The starting design is a 114-residue nanobody, and the models cannot place it with confidence anywhere on its target, a PilZ domain-containing protein. Every structure and binding effect described here is computed; none comes from a measurement.

Target sequence: MIEKRAAQRHRVFKGGTITFESSGISCTVRNMSAGGAAIDLDTPVTLPQSFTLSIARDDFVRNCRTVWRSDKRVGLAFVQ

Starting nanobody: QVQLVESGGGLVQVGGSLRLSCVVSGSTFRGSFVGWYRQAPGKRREMVADIFSEDLTSYAGSVKGRFTISRDNAKKTSYLQMNNVKPEDTGVYYCRLDNYGGYWGQGTQVTVSS

Computed backbone of the complex, before any changes:
């Protein structure tokens, strides 16, 4: 399989919000592409299976799932 | 409901220029990645360029410095400016909108002739 040609990740520094249930948690988006992002969280919070990433300045809102996590950094995939 | 319509394809001589357009209807446009992909006969579809904003673009190595992607959010349109085209740029060019579910256009043919 040679479907490794997913869109390139772009290094960014964007303030964002992770939302699930009745909670909203601030994060910093460190890179993003059409298919996903990496974010930094201030606290070690457990994320549910589905949650939303918002970047208000860009009118960007996407449903997400966690792909990986290392300490405060979380890799996300955007889902429908 | 969501439609992406590519246009601007055609014959172009080696070293020439061509501008492709992708008009989006039936969906929000701002806050989405828009991408251009191409497929030559017998090859797999490959990414050419994508854009989120003027400051957030990427390009395949084979087109960097020659192609420029842009977008006009008011017109819900993305453009691919193709300069200094080469024979290997020949193929069907597709527009993709990555806004909930991902959507493709029908493609526009670009043929580079000597």

Residues are numbered sequentially along each chain, not by an antibody scheme. Each design changes the reference, meaning the best design so far, which at first is the starting nanobody.

## Design 1: R30Q

The binder's Arg30, in the CDR1 loop, becomes a neutral glutamine. With the reference unplaced, the arginine has no known partners. Predicted engagement of the target wanes. This variant cannot be placed either, so no contact explains the decline, and Arg30 stays.

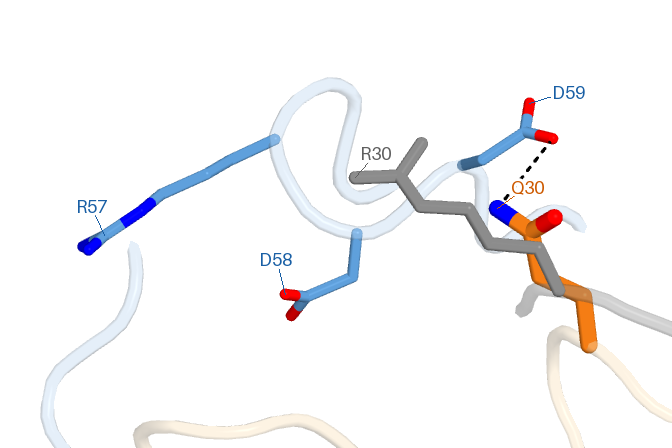
R30Q near target Arg57, Asp58 and Asp59, with the old side chain gray, the new one orange and target residues blue. Each close-up shows one of several predicted models, with close polar atoms joined by dashes; some don't hold up in repeat predictions, and the text doesn't count them.

## Design 2: F33R

Phe33, also in CDR1 and without assignable contacts, trades its aromatic ring for a positive charge. Carrying F33R, the binder is predicted to interact more weakly than the reference. Its position remains uncertain, leaving the cause open, and the change is dropped.

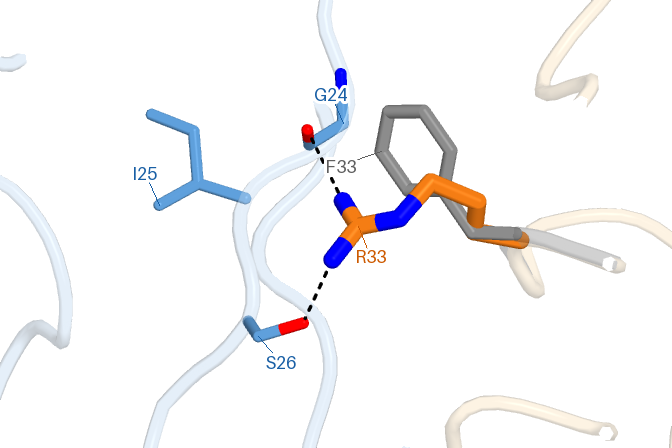
F33R near target Gly24, Ile25 and Ser26, with the old binder laid onto the new pose.

## Design 3: F52L and Y100G

Two aromatic residues with no established partners shrink together: Phe52 in CDR2 becomes leucine, and Tyr100 in CDR3 becomes glycine. Now, with this pair, predicted binding gets better, and a definite pose emerges.

Leu52 rests against the target's Met32, Asp58 and Phe60, while Gly100 only grazes target Arg62 and Gln80. Removing bulk may let the surfaces meet, though this design cannot divide the credit. Both changes enter the reference.

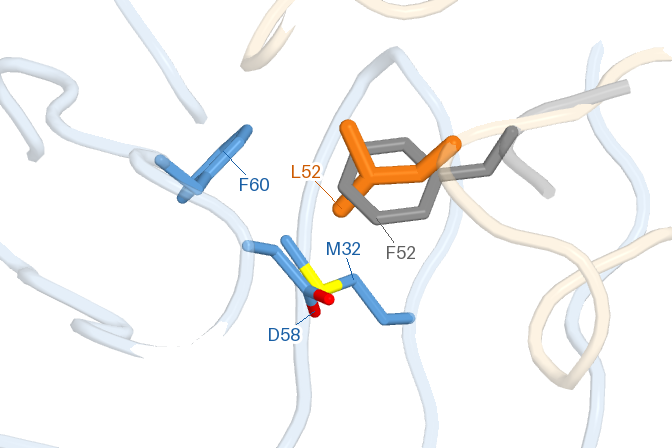
F52L beside target Met32, Asp58 and Phe60.

## Design 4: G31W

Gly31 in CDR1, whose backbone hydrogen-bonds to target Arg62, becomes tryptophan. The variant's predicted affinity decreases sharply, and the pose becomes unreliable. A backbone lying this close to the target probably leaves no room for a large ring, so glycine remains.

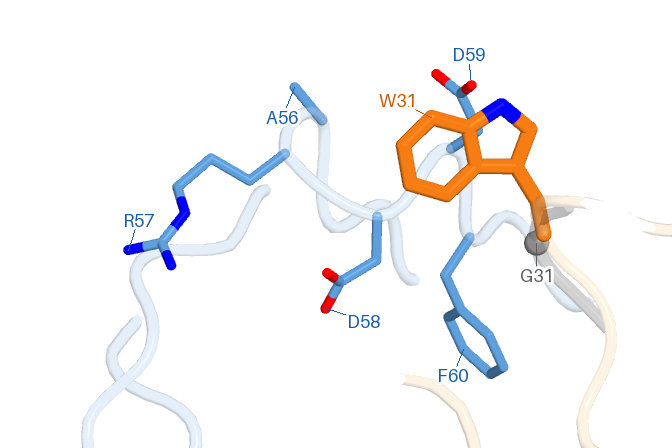
G31W near target Arg57, Asp58, Asp59 and Phe60, with the variant laid onto the earlier pose.

## Design 5: D50S

Asp50 in CDR2 just brushes target Ala34 and is replaced by serine. Modelled engagement falls steeply, and the binder no longer settles in one place. So slight a contact does not explain the loss; the aspartate, which is kept, may support the binder's own shape.

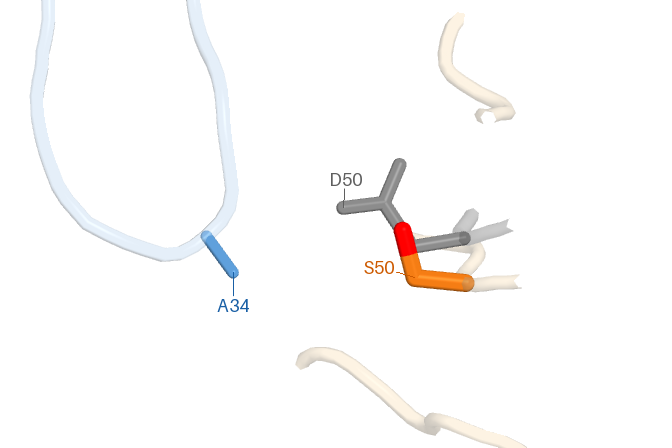
D50S beside target Ala34.

## Design 6: F33Q

The binder's Phe33, now lying against target Met32, Ser33, Ala34 and Phe60, becomes glutamine. With F33Q, the predicted interaction is far weaker than the reference's, and no dependable pose survives. This largely nonpolar patch probably needs a hydrophobic partner, which neither glutamine nor the earlier arginine supplies. Phe33 stays.

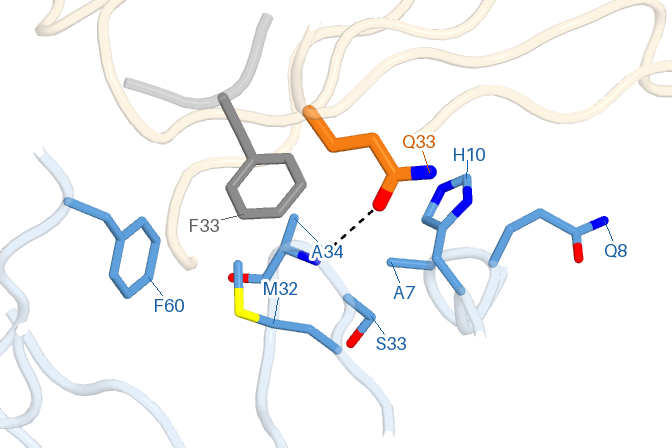
F33Q with target residues including Met32, Ser33, Ala34 and Phe60.

## Design 7: S32T

Ser32 in CDR1, in marginal contact with target Arg62, gains a methyl group as threonine. Predicted binding stays about where it was. Threonine touches Arg62 just as lightly, while the binder's Arg30 stops packing against target Asp59. The extra methyl apparently finds little to do, and the reference stands.

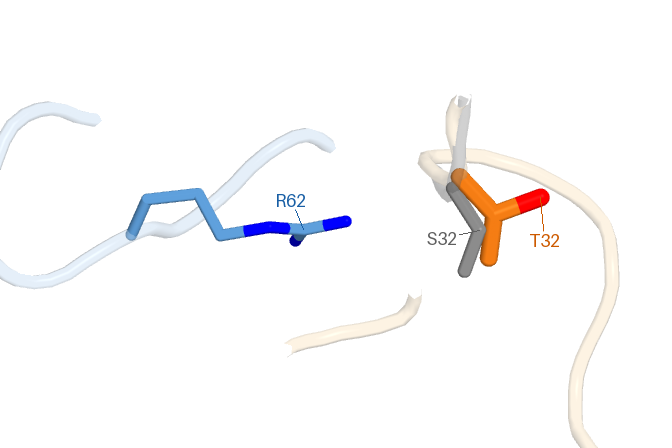
S32T beside target Arg62.

## Design 8: S58Y

The binder's Ser58, in CDR2, hydrogen-bonds to the backbone of target Gln8 and is changed to tyrosine. Predicted affinity decreases. The ring leans on target His10, but the serine's bond is gone, as is one from the binder's Arg30 to the backbone of target Arg57. The new packing seems a poor exchange for those bonds, so serine is retained.

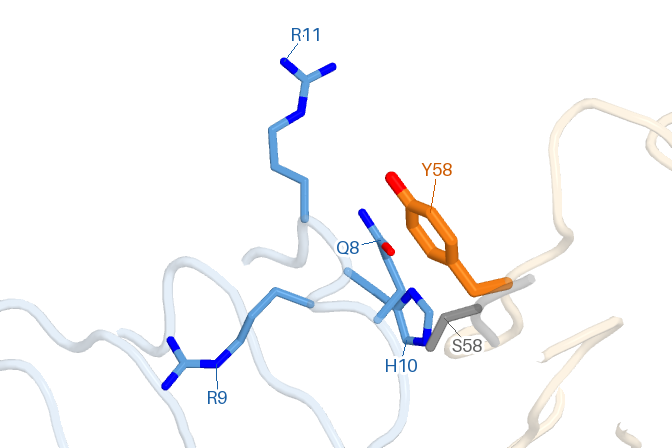
S58Y beside target Gln8, Arg9, His10 and Arg11.

## Design 9: L56F

Leu56 in CDR2, nestled against target Val12, Lys14 and Met32, becomes phenylalanine. Predicted engagement intensifies.

The binder shifts, and the ring meets target Val29, Met32 and Ile55, all hydrophobic. The binder's Asp50 gains contact with target Ser33, and its Asp55 leaves the like-charged target Asp58, although its Thr57 loses a backbone hydrogen bond to target His10. Better nonpolar burial and less repulsion could both contribute. This becomes the reference.

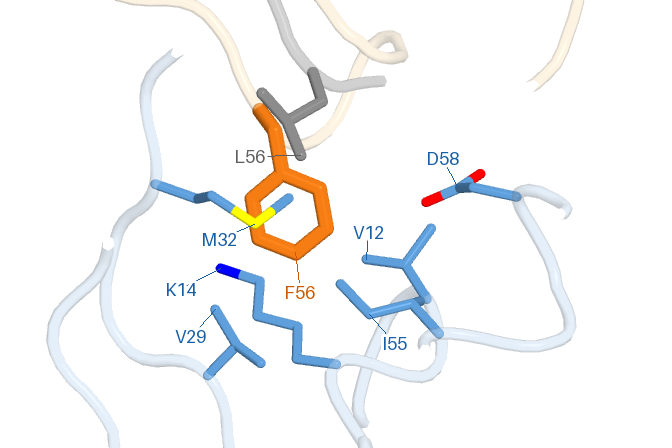
L56F among target Val12, Lys14, Val29, Met32, Ile55 and Asp58.

## Design 10: F56Y

Phe56, against target Val29, Met32 and Ile55, gains a hydroxyl as tyrosine. Carrying F56Y, the binder roughly matches the reference in predicted strength. The same three partners remain, and the binder's Arg30 adds contact with target Asp58. The ring seems to be what counts, and Phe56 stays.

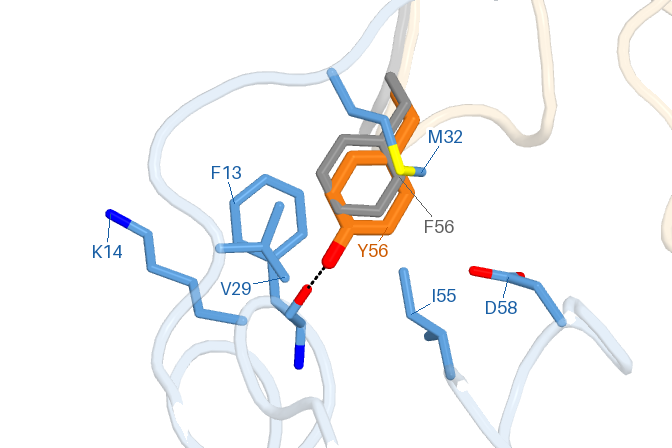
F56Y with target residues including Val29, Met32 and Ile55.

## Design 11: G100A

Gly100 in CDR3, skimming target Arg62 and Gln80, becomes alanine. Here, predicted binding is essentially unchanged. Alanine makes no lasting contact, although the binder's Ser32 gains a hydrogen bond to target Arg62. Position 100 appears peripheral, and the change is not carried forward.

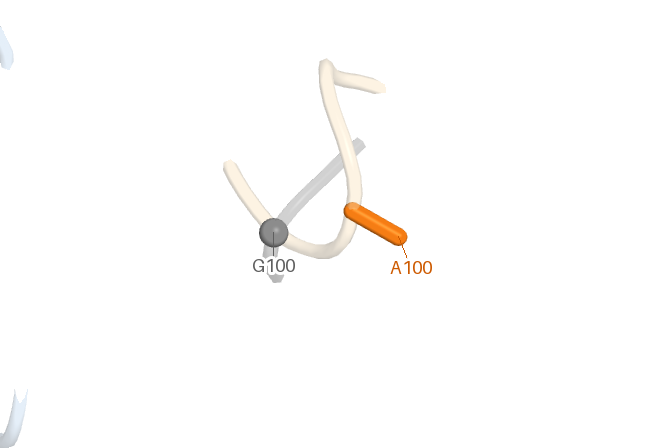
G100A, with the old binder laid onto the new pose and no target residue close enough to draw.

## Design 12: F56L and S58D

In CDR2, Phe56 returns to leucine and Ser58 becomes aspartate. The ring touches target Val29, Met32 and Ile55, and the serine now hydrogen-bonds to the Met32 backbone. Predicted affinity decreases.

The pose moves: Leu56 touches target Val12 and Met32, and the new aspartate finds no steady partner. The binder's Asp50 loses its contacts with target Ser33 and Ala34, and its Ser53 loses a hydrogen bond to target Asp58. Design 9 suggests that removing the ring is costly, but the aspartate's share cannot be separated. Neither change is kept.

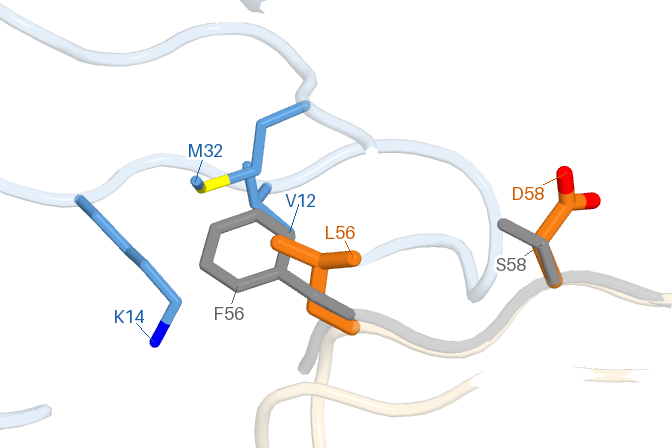
F56L and S58D near target Val12, Lys14 and Met32, with the old binder laid onto the new pose.

## Design 13: G31D

The binder's Gly31, whose backbone now hydrogen-bonds to both target Arg62 and the backbone of target Asp58, becomes aspartate. Predicted engagement wanes severely, and the pose is lost. Repulsion from target Asp58 and Asp59 is possible, but neutral tryptophan fares badly too, so lack of room is the simpler inference. Glycine stays.

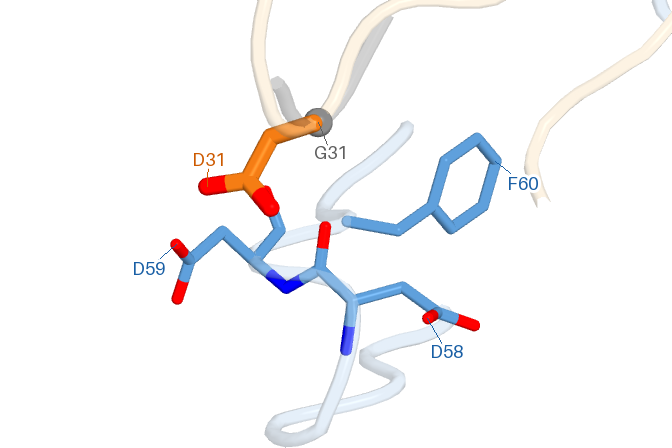
G31D near target Asp58, Asp59 and Phe60, with the variant laid onto the earlier pose.

## Design 14: G100Q

Gly100, still only grazing target Arg62 and Gln80, becomes the longer, polar glutamine. The modelled interaction is about as strong as the reference's. Like alanine, glutamine finds no regular partner, and a salt bridge between the binder's Asp55 and target Arg57 disappears at no evident cost. The reference stands.

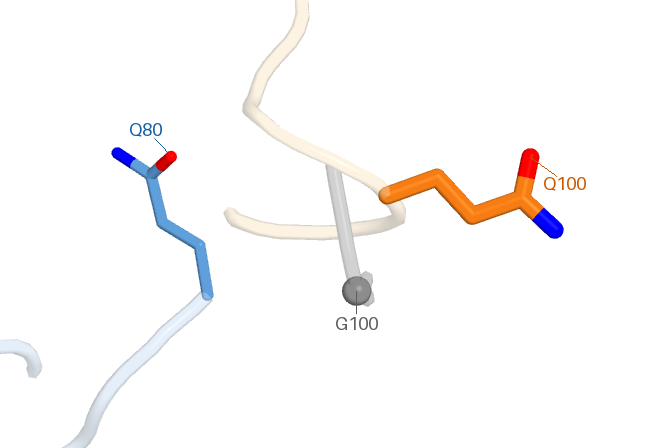
G100Q near target Gln80.

## Design 15: L52F

Leu52, fitted against target Met32, Asp58 and Phe60, reverts to phenylalanine while Gly100 remains. With this reversal, predicted binding gets much worse, and the binder can no longer be placed reliably. This isolates one half of design 3: leucine matters, probably because the larger, rigid ring does not fit. Leu52 stays.

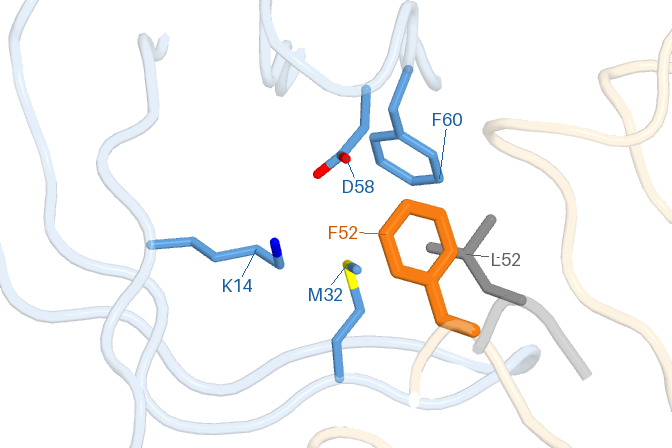
L52F beside target Lys14, Met32, Asp58 and Phe60.

## Design 16: D98L

Asp98 in CDR3, whose backbone hydrogen-bonds to target Arg62, becomes leucine. The variant's computed affinity decreases. That bond survives and leucine reaches target Ala34, but the binder's Asp50 loses contact with target Ser33. A negative charge near Arg62 may be worth more than the added packing, and Asp98 is retained.

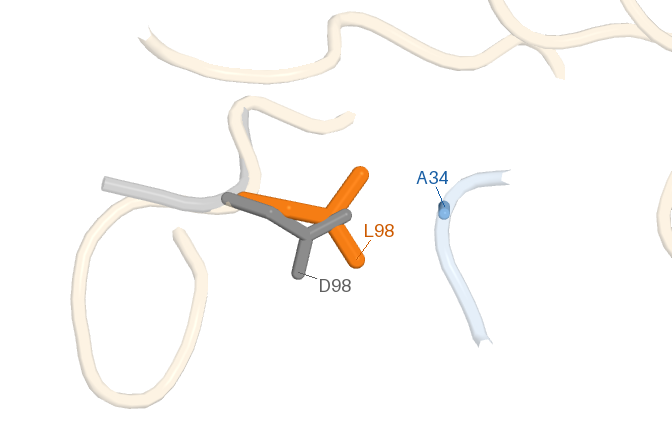
D98L near target Ala34, with the old binder laid onto the new pose.

## Design 17: S53L

Ser53 in CDR2 hydrogen-bonds to target Asp58 and is replaced by leucine. Predicted engagement intensifies greatly.

Leucine lies against target Lys14, Asp58 and Phe60, and the binder resettles. Its Phe33 reaches target Phe78, its Leu52 reaches His10 and its Arg30 packs against Asp58. Its Phe33 and Asp50 leave target Ser33, and Asp50 loses its hydrogen bond to the target's Ala34 backbone. Covering Phe60 and the carbon chain of Lys14 likely extends the hydrophobic core enough to outweigh the lost bonds. This becomes the reference.

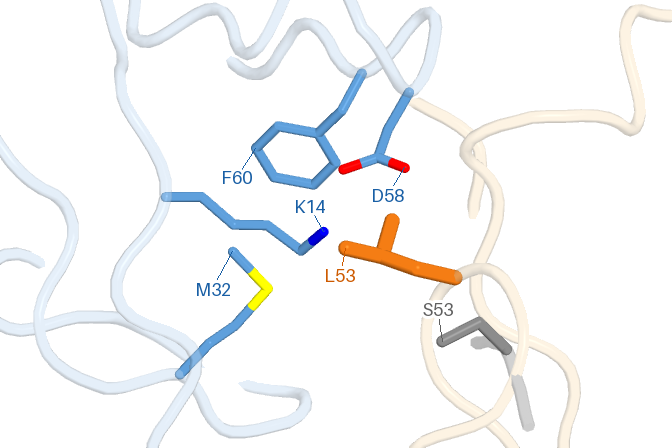
S53L among target Lys14, Met32, Asp58 and Phe60.

## Design 18: S58K

The binder's Ser58, now touching target Gln8 and hydrogen-bonding to both Gln8 and His10, becomes lysine. Carrying S58K, the binder is predicted to interact far more weakly. Lysine still touches Gln8 but makes neither bond. Along with the tyrosine result, this suggests that a short side chain places its polar group best here. Serine stays.

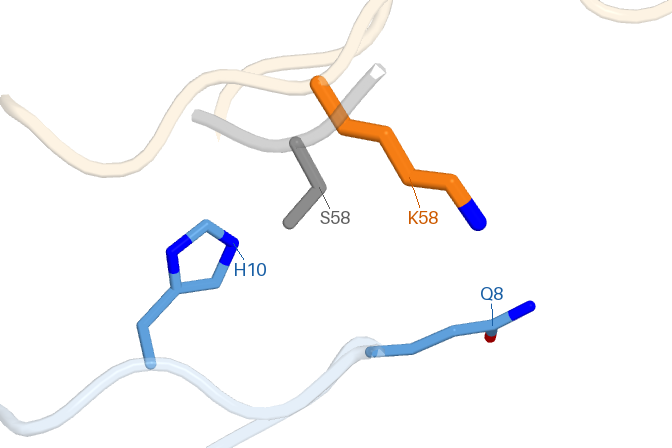
S58K beside target Gln8 and His10.

## What this target wants

The best design overall is design 17, carrying F52L, S53L, L56F and Y100G. It has a confidently modelled interface and far better predicted binding than the start.

Final sequence: QVQLVESGGGLVQVGGSLRLSCVVSGSTFRGSFVGWYRQAPGKRREMVADILLEDFTSYAGSVKGRFTISRDNAKKTSYLQMNNVKPEDTGVYYCRLDNGGGYWGQGTQVTVSS

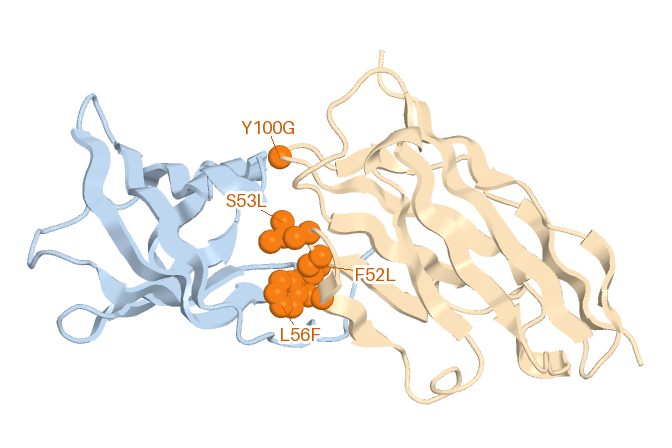
The final complex, with the target pale blue, the binder pale orange and side chains that differ from the start as orange spheres.

The predictions favor a hydrophobic center with carefully sized side chains. The binder's Phe33 covers target Met32, Ala34, Phe60 and Phe78, flanked by leucines at 52 and 53. Position 56 favors an aromatic ring, which finally rests on target His10, Val12 and Lys14.

Around this center, they favor keeping the polar contacts. Gly31 brings the binder's backbone to target Asp58 and Arg62, and Ser58 hydrogen-bonds to target Gln8 and His10. The binder's Arg30 and Asp98 form salt bridges with target Asp59 and Arg62, respectively. Asp50 is also worth keeping, for reasons the contacts leave unclear.

They disfavor side chains at 31, polar residues at 33, phenylalanine at 52 and long or bulky residues at 58. The replacements tried for Ser32 and Gly100 make little difference.